# Recognising a DnaJ C-terminal domain with a nanobody

A surface that mixes charged side chains, hydrophobic patches and exposed backbone poses a problem of balance: a binder must cover the nonpolar parts without stranding polar groups away from water. The site in this case, on a chaperone DnaJ C-terminal domain-containing protein from Strongyloidea, spread all three features across strands and loops.

Target sequence: MFQDKPHKVFKREACDIRYIHRISLRDALCGCTVEVPTLVGPSTTLRLDSVKPNTVRRITGKGLPNPKAPGHYGDLIVQFEVEFPSKPITDPLQRDQLMRILPPLSHA

Starting nanobody (VHH): QVQLQESGGGLVQAGGSLRLSCAASGSSFRILQTDWDRQAPGKQRELVATILIHGGTNYADSVKGRFTISRDNAKNTVYLQMNSLKPEDTAVYYCNAVIYRRGYGLDDYWGQGTQVTVSS

Modelled complex:
Amino acid sequence: MFQDKPHKVFKREACDIRYIHRISLRDALCGCTVEVPTLVGPSTTLRLDSVKPNTVRRITGKGLPNPKAPGHYGDLIVQFEVEFPSKPITDPLQRDQLMRILPPLSHA
Amino acid sequence: QVQLQESGGGLVQAGGSLRLSCAASGSSFRILQTDWDRQAPGKQRELVATILIHGGTNYADSVKGRFTISRDNAKNTVYLQMNSLKPEDTAVYYCNAVIYRRGYGLDDYWGQGTQVTVSS
Repeated sequence: MFQDKPHKVFKREACDIRYIHRISLRDALCGCTVEVPTLVGPSTTLRLDSVKPNTVRRITGKGLPNPKAPGHYGDLIVQFEVEFPSKPITDPLQRDQLMRILPPLSHA
Repeated sequence: QVQLQESGGGLVQAGGSLRLSCAASGSSFRILQTDWDRQAPGKQRELVATILIHGGTNYADSVKGRFTISRDNAKNTVYLQMNSLKPEDTAVYYCNAVIYRRGYGLDDYWGQGTQVTVSS
């Protein structure tokens, strides 16, 4: 049975925890440093040079304890969700600049 | 066991303000994410605002600039400050949290809801 809880960003997957981190299109293209919350202790920092839609990063051992393997932990799976601008870019100069910077479709 | 209790709802005139509270009680828990949802009669439940354990927030477009979510970690309480209220904000408001409990794992918790009514 599918349960629809929109915008939940922490999800349990057996002993793993999936954390969905929203990132702006600007940061996805230009790189950024992200702070990832953990279940216990301080946040972990990830440096990203670029992010594609649905990029995933795995942080070993930061998930839930495995009841069938004492002392072992699942992972924290960081999945990135790229947020496009909420308002369309309509200025012709800005559109021209984007067309010059961004490559066309490479291989379809 | 962890319980969530909302408060601060009521009747208010359009343009007015209310502050909702969602207090978490119990032992040995850590709140990873708290949402405020709302549901008007005959409508689907709608996400209003989110706050994450490290402070990240998100808002529905319909409330951006008018509502502010915040947290007091010492009181285990999340607030929704609602300004410039409109009749379309009339709904039952629910808090919902993703909570980690050592020994029990990760689970979702819901409050029972608090009514907000905005008269024109």

All structures and effects on binding described here came from computation, and none was measured. Numbering ran sequentially along each chain, not by an antibody scheme. Each step altered the best design so far, the incumbent, and its substitutions were carried forward only if the variant ranked higher.

## CDR1 and the target's loops

In step 1, R30L+A97F pushed predicted binding sharply downward and was discarded. The binder's Arg30 had hydrogen-bonded to the backbone of target Leu39 and Gly41, whereas Ala97 had no steady target contact. The variant could not be placed reliably. Leucine cannot make those side-chain hydrogen bonds, but the bulky phenylalanine may also have disturbed the nanobody.

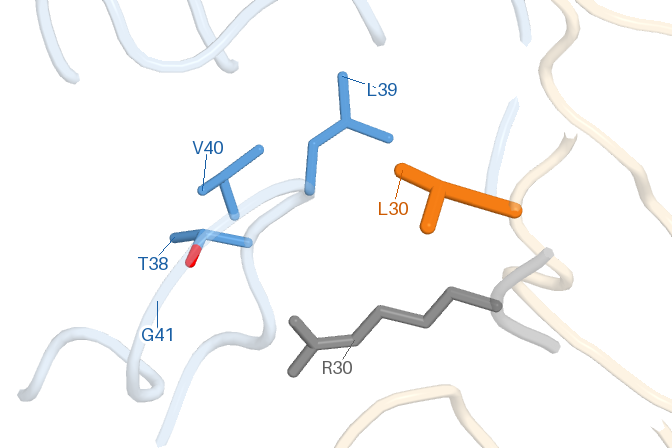
R30L beside target Thr38, Leu39, Val40 and Gly41, with the old side chain gray, the new one orange and target residues blue. Each close-up shows one of several predicted models, with close polar atoms joined by dashes; a bond that most other predictions lack is treated as absent in the text.

Introduced in step 2, D35M improved the predicted affinity and gave a new incumbent. Binder Asp35 had formed a salt bridge with target Lys8; methionine lay against that lysine instead, the pose shifted, and binder Asp108 took over the salt bridge. The binder lost its Asn96 hydrogen bond to Lys8, along with the packing of Arg30 and Leu106 against target Leu39 and Arg12, respectively. Plausibly, methionine suited the lysine's hydrocarbon stem while the charge was satisfied elsewhere.

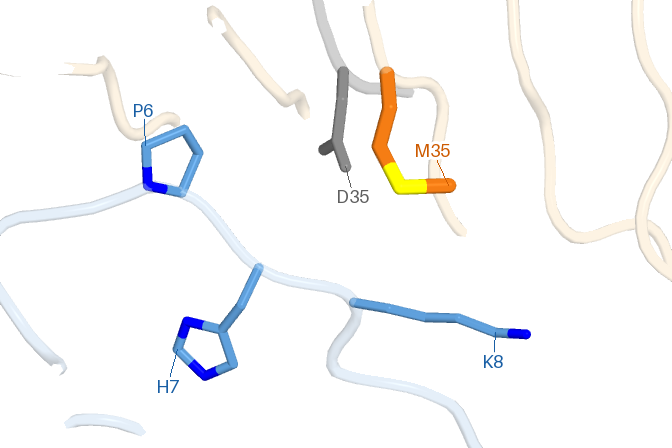
D35M beside target Pro6, His7 and Lys8.

## CDR3 and its neighbouring loops

In step 3, the L52S+D107Y variant was predicted to perform far worse than the incumbent. Binder Leu52 had rested against target Val9, while Asp107 had no lasting partner on the target. No dependable binding geometry emerged, so lost hydrophobic contact could not be separated from the added bulk of tyrosine.

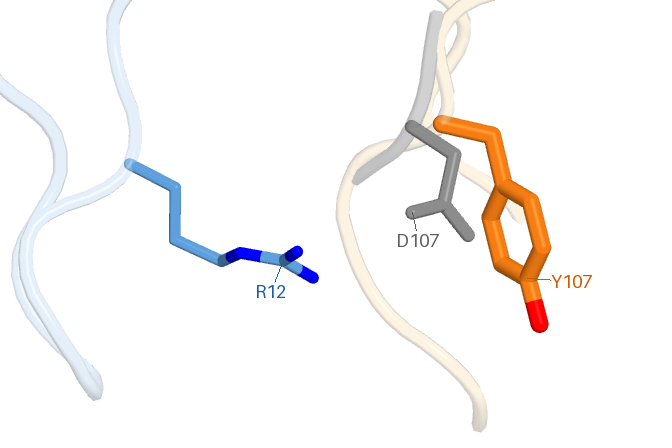
D107Y near target Arg12, with the variant overlaid on the earlier pose.

Step 4 assessed R102I, which was expected to bind about as strongly as the incumbent and was not kept. Neither arginine nor isoleucine engaged the target consistently, which probably explained why removing the charge mattered little.

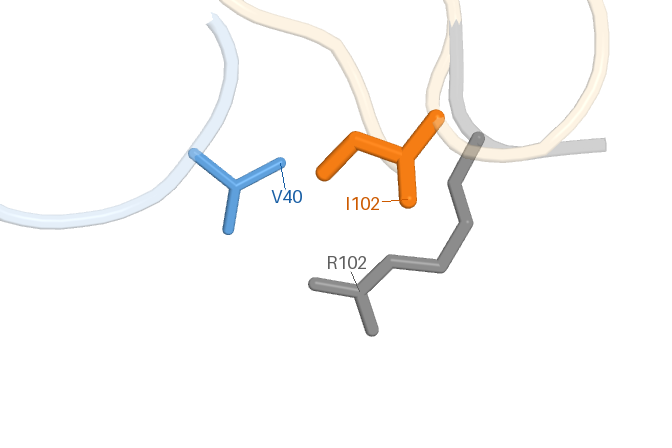
R102I near target Val40.

For Q33L+Y100S, in step 5, computed affinity fell steeply. Binder Gln33 had hydrogen-bonded to the backbone of target His7 and Val9 and touched Lys8 and Phe10. Binder Tyr100 had covered target Leu39, Val40 and Leu64. Leucine lacks the amide and serine the aromatic surface, so either loss might have explained why the variant found no credible pose.

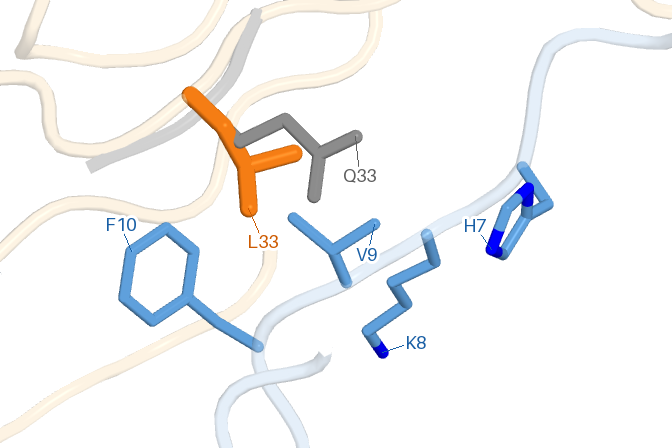
Q33L overlaid on the earlier pose, beside target His7, Lys8, Val9 and Phe10.

In step 6, M35D+V98M drove modelled binding far downward. The binder's Met35 and Val98 had both lain against target Lys8, and the variant's placement was uncertain. Restoring a charge and lengthening a side chain both changed the lysine's surroundings, and this step could not apportion the damage.

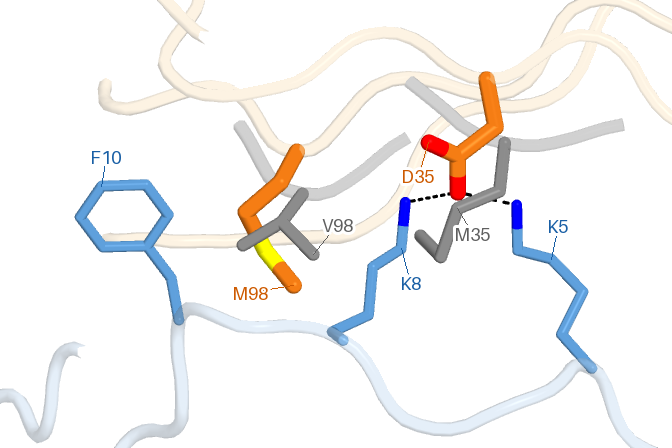
M35D+V98M beside target Lys5, Lys8 and Phe10.

With D107L, in step 7, predicted affinity was conserved and the incumbent stayed. Neither side chain held a steady target contact. Elsewhere, binder Arg30 gained packing against target Leu39 and Val40, and binder Asn58 a hydrogen bond to target Lys5, without evident benefit.

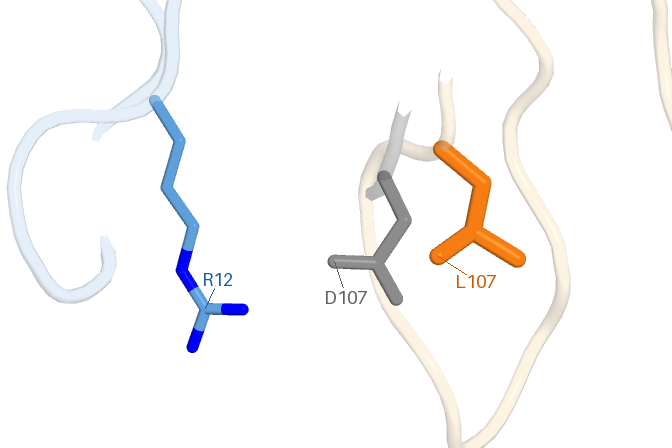
D107L near target Arg12.

The M35D+H54R variant of step 8 performed far worse than the incumbent in the calculation. It replaced the binder side chains that met target Lys8 and Pro37, and yielded no trustworthy complex. Sharing M35D with step 6 cast suspicion on the aspartate, although a long, charged arginine might have carried its own cost.

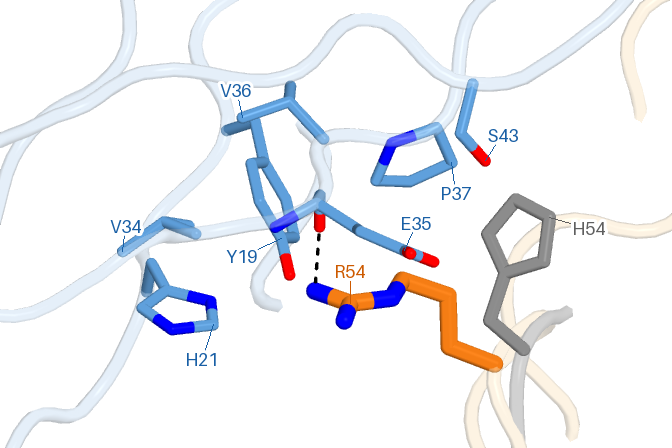
H54R among target residues including Tyr19, Glu35, Pro37 and Ser43.

Step 9 tested D107A, which was predicted to bind about as well as the incumbent and was set aside. Alanine, like aspartate and leucine, made no persistent target contact, suggesting that this position's charge was dispensable.

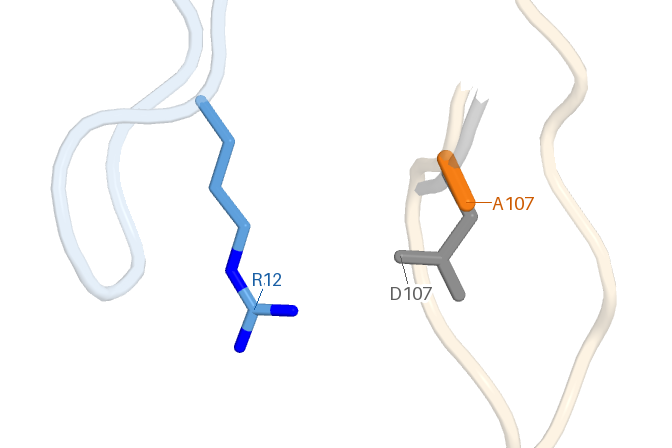
D107A near target Arg12.

For L106W+D108N, in step 10, expected affinity dropped greatly. Binder Leu106 had nestled against target Ile17 and Leu64, and binder Asp108 had paired with target Lys8. Tryptophan may have been too large, and neutral asparagine cannot form a salt bridge, but without a reliable pose both explanations remained inferences.

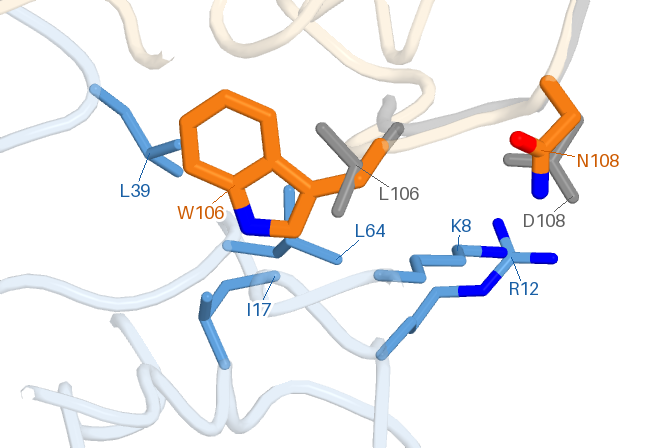
L106W+D108N overlaid on the earlier pose, near target Lys8, Arg12, Ile17, Leu39 and Leu64.

## CDR2 and the surroundings of target Lys8

In step 11, L52I+N58S pushed predicted binding upward, and both substitutions entered the incumbent. Where binder Leu52 had leaned on target Val9, isoleucine only grazed Val9 and Tyr19. Serine kept asparagine's contact with target Pro6. These contacts did not explain the gain, and neither substitution could be credited alone.

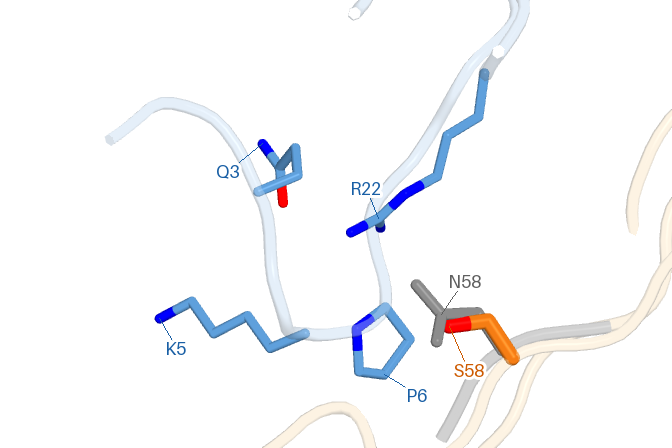
N58S beside target Gln3, Lys5, Pro6 and Arg22.

Introducing H54N+V98N in step 12 left computed affinity about the same, and the pair was not retained. Binder His54 had touched target Pro37 and hydrogen-bonded to Ser43; asparagine bonded to target Tyr19 instead. At binder position 98, packing against target Lys8 gave way to a glancing contact with Phe10, which binder Gln33 no longer touched. The new bond may have offset these losses.

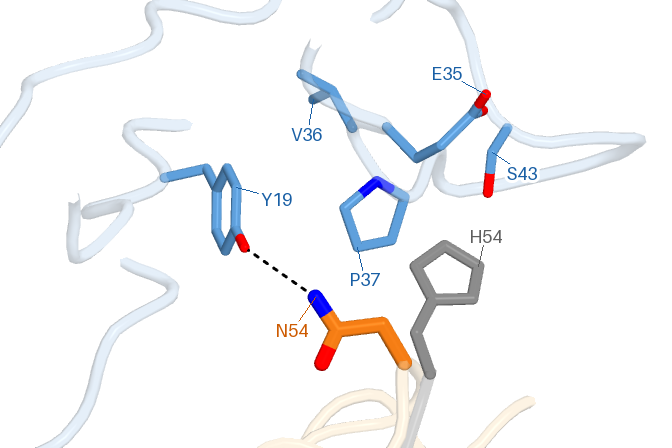
H54N beside target Tyr19, Glu35, Val36, Pro37 and Ser43.

In step 13, the S58A+L106G variant was predicted to fare much worse than the incumbent. The binder's Ser58 and Leu106 had met target Pro6 and Ile17, respectively, and no convincing arrangement survived their replacement. Glycine removed a hydrophobic side chain and may have loosened CDR3, although the missing serine hydroxyl could also have mattered.

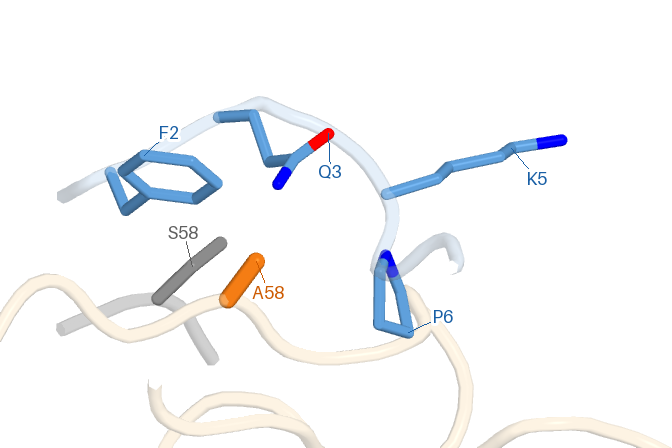
S58A beside target Phe2, Gln3, Lys5 and Pro6.

Step 14 examined Y59L, whose modelled binding roughly matched the incumbent's, so tyrosine stayed. Both side chains merely brushed target Pro6, and the aromatic ring apparently contributed little.

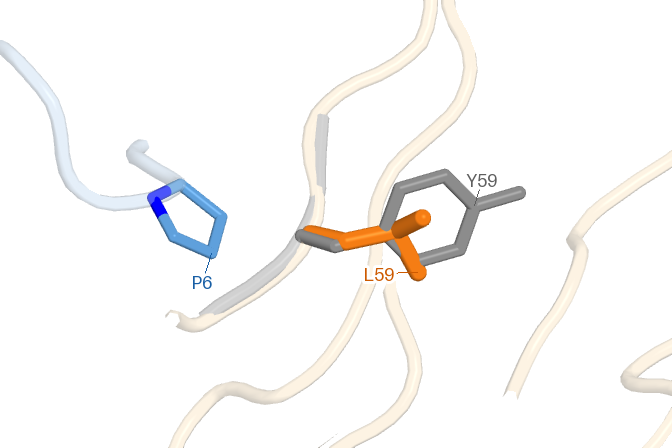
Y59L near target Pro6.

For M35D alone, in step 15, predicted affinity fell far below the incumbent's. Aspartate regained its salt bridge to target Lys8, and binder Asn96 its hydrogen bond, but binder Asp108 lost its bridge and Gln33 its contact with target Phe10. The restored polar contacts perhaps failed to repay the cost of removing water from the aspartate. This reversal might also have sufficed to explain steps 6 and 8.

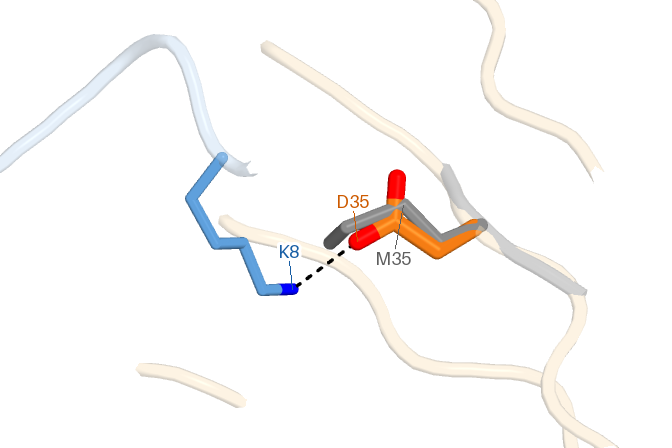
M35D beside target Lys8.

In step 16, H54M moved predicted binding upward and joined the incumbent. Histidine's hydrogen bond to target Ser43 disappeared, but methionine lay across target Glu35, Pro37 and Ser43, while binder Arg30 gained contact with target Val40. A flexible, nonpolar chain probably fitted this patch better than the polar histidine or asparagine had.

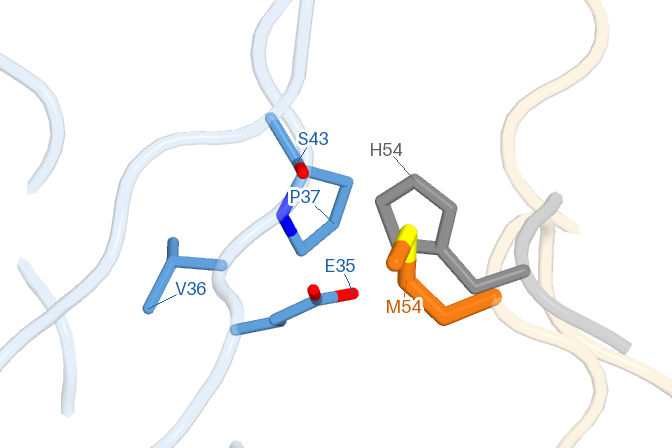
H54M beside target Glu35, Val36, Pro37 and Ser43.

Introduced in step 17, T57Q+Y59R left the expected affinity essentially unchanged and was not adopted. Binder Thr57 had skimmed target Arg22, whereas glutamine found no steady partner; arginine, like Tyr59, scarcely reached target Pro6. New contacts from binder Thr50 to target Pro6, and from binder Ile52 to target Phe10 and Tyr19, brought no clear advantage.

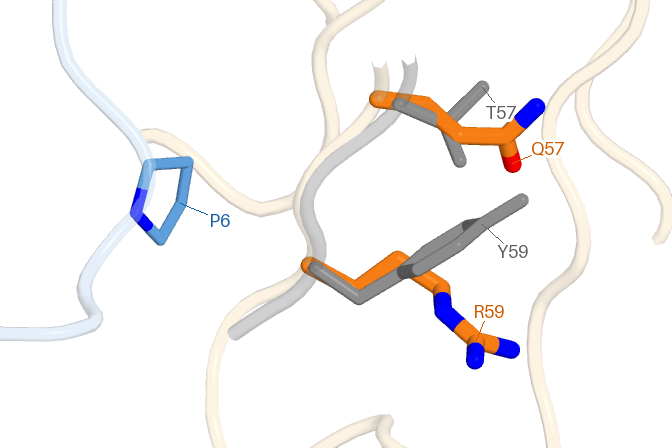
T57Q+Y59R near target Pro6.

## The assembled interface

The best design was that of step 16, carrying D35M+L52I+H54M+N58S. It ranked far above the starting nanobody, and its interface was predicted with confidence.

Final sequence: QVQLQESGGGLVQAGGSLRLSCAASGSSFRILQTMWDRQAPGKQRELVATIIIMGGTSYADSVKGRFTISRDNAKNTVYLQMNSLKPEDTAVYYCNAVIYRRGYGLDDYWGQGTQVTVSS

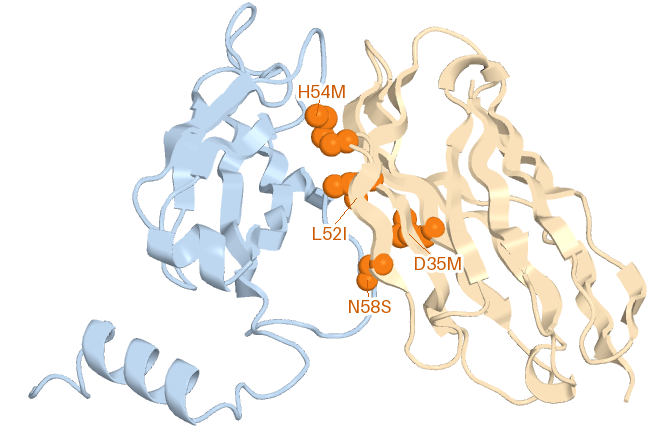
The whole final complex, with the target pale blue, the binder pale orange and side chains that differ from the start as orange spheres.

Around target Lys8, the predictions favored nonpolar contact from binder Met35, with Asp108 supplying the countercharge. Methionine was also preferred at binder position 54, over target Pro37, while Ile52 and Ser58 were favored as a pair. The best model retained hydrogen-bonding side chains for the target's backbone, Arg30 and Gln33, and hydrophobic cover from Leu32 on target Phe10, Tyr100 on target Leu39, Val40 and Leu64, and Leu106 on target Ile17.

The clearest thing to avoid was aspartate at binder position 35, despite its salt bridge. The predictions also disfavored variants that removed polar groups at positions 30 or 33, shrank 52 or 100 to serine, neutralised 108 or drastically resized 106, although that evidence came only from paired substitutions. Binder positions 57, 59, 102 and 107 tolerated some change but offered no predicted gain.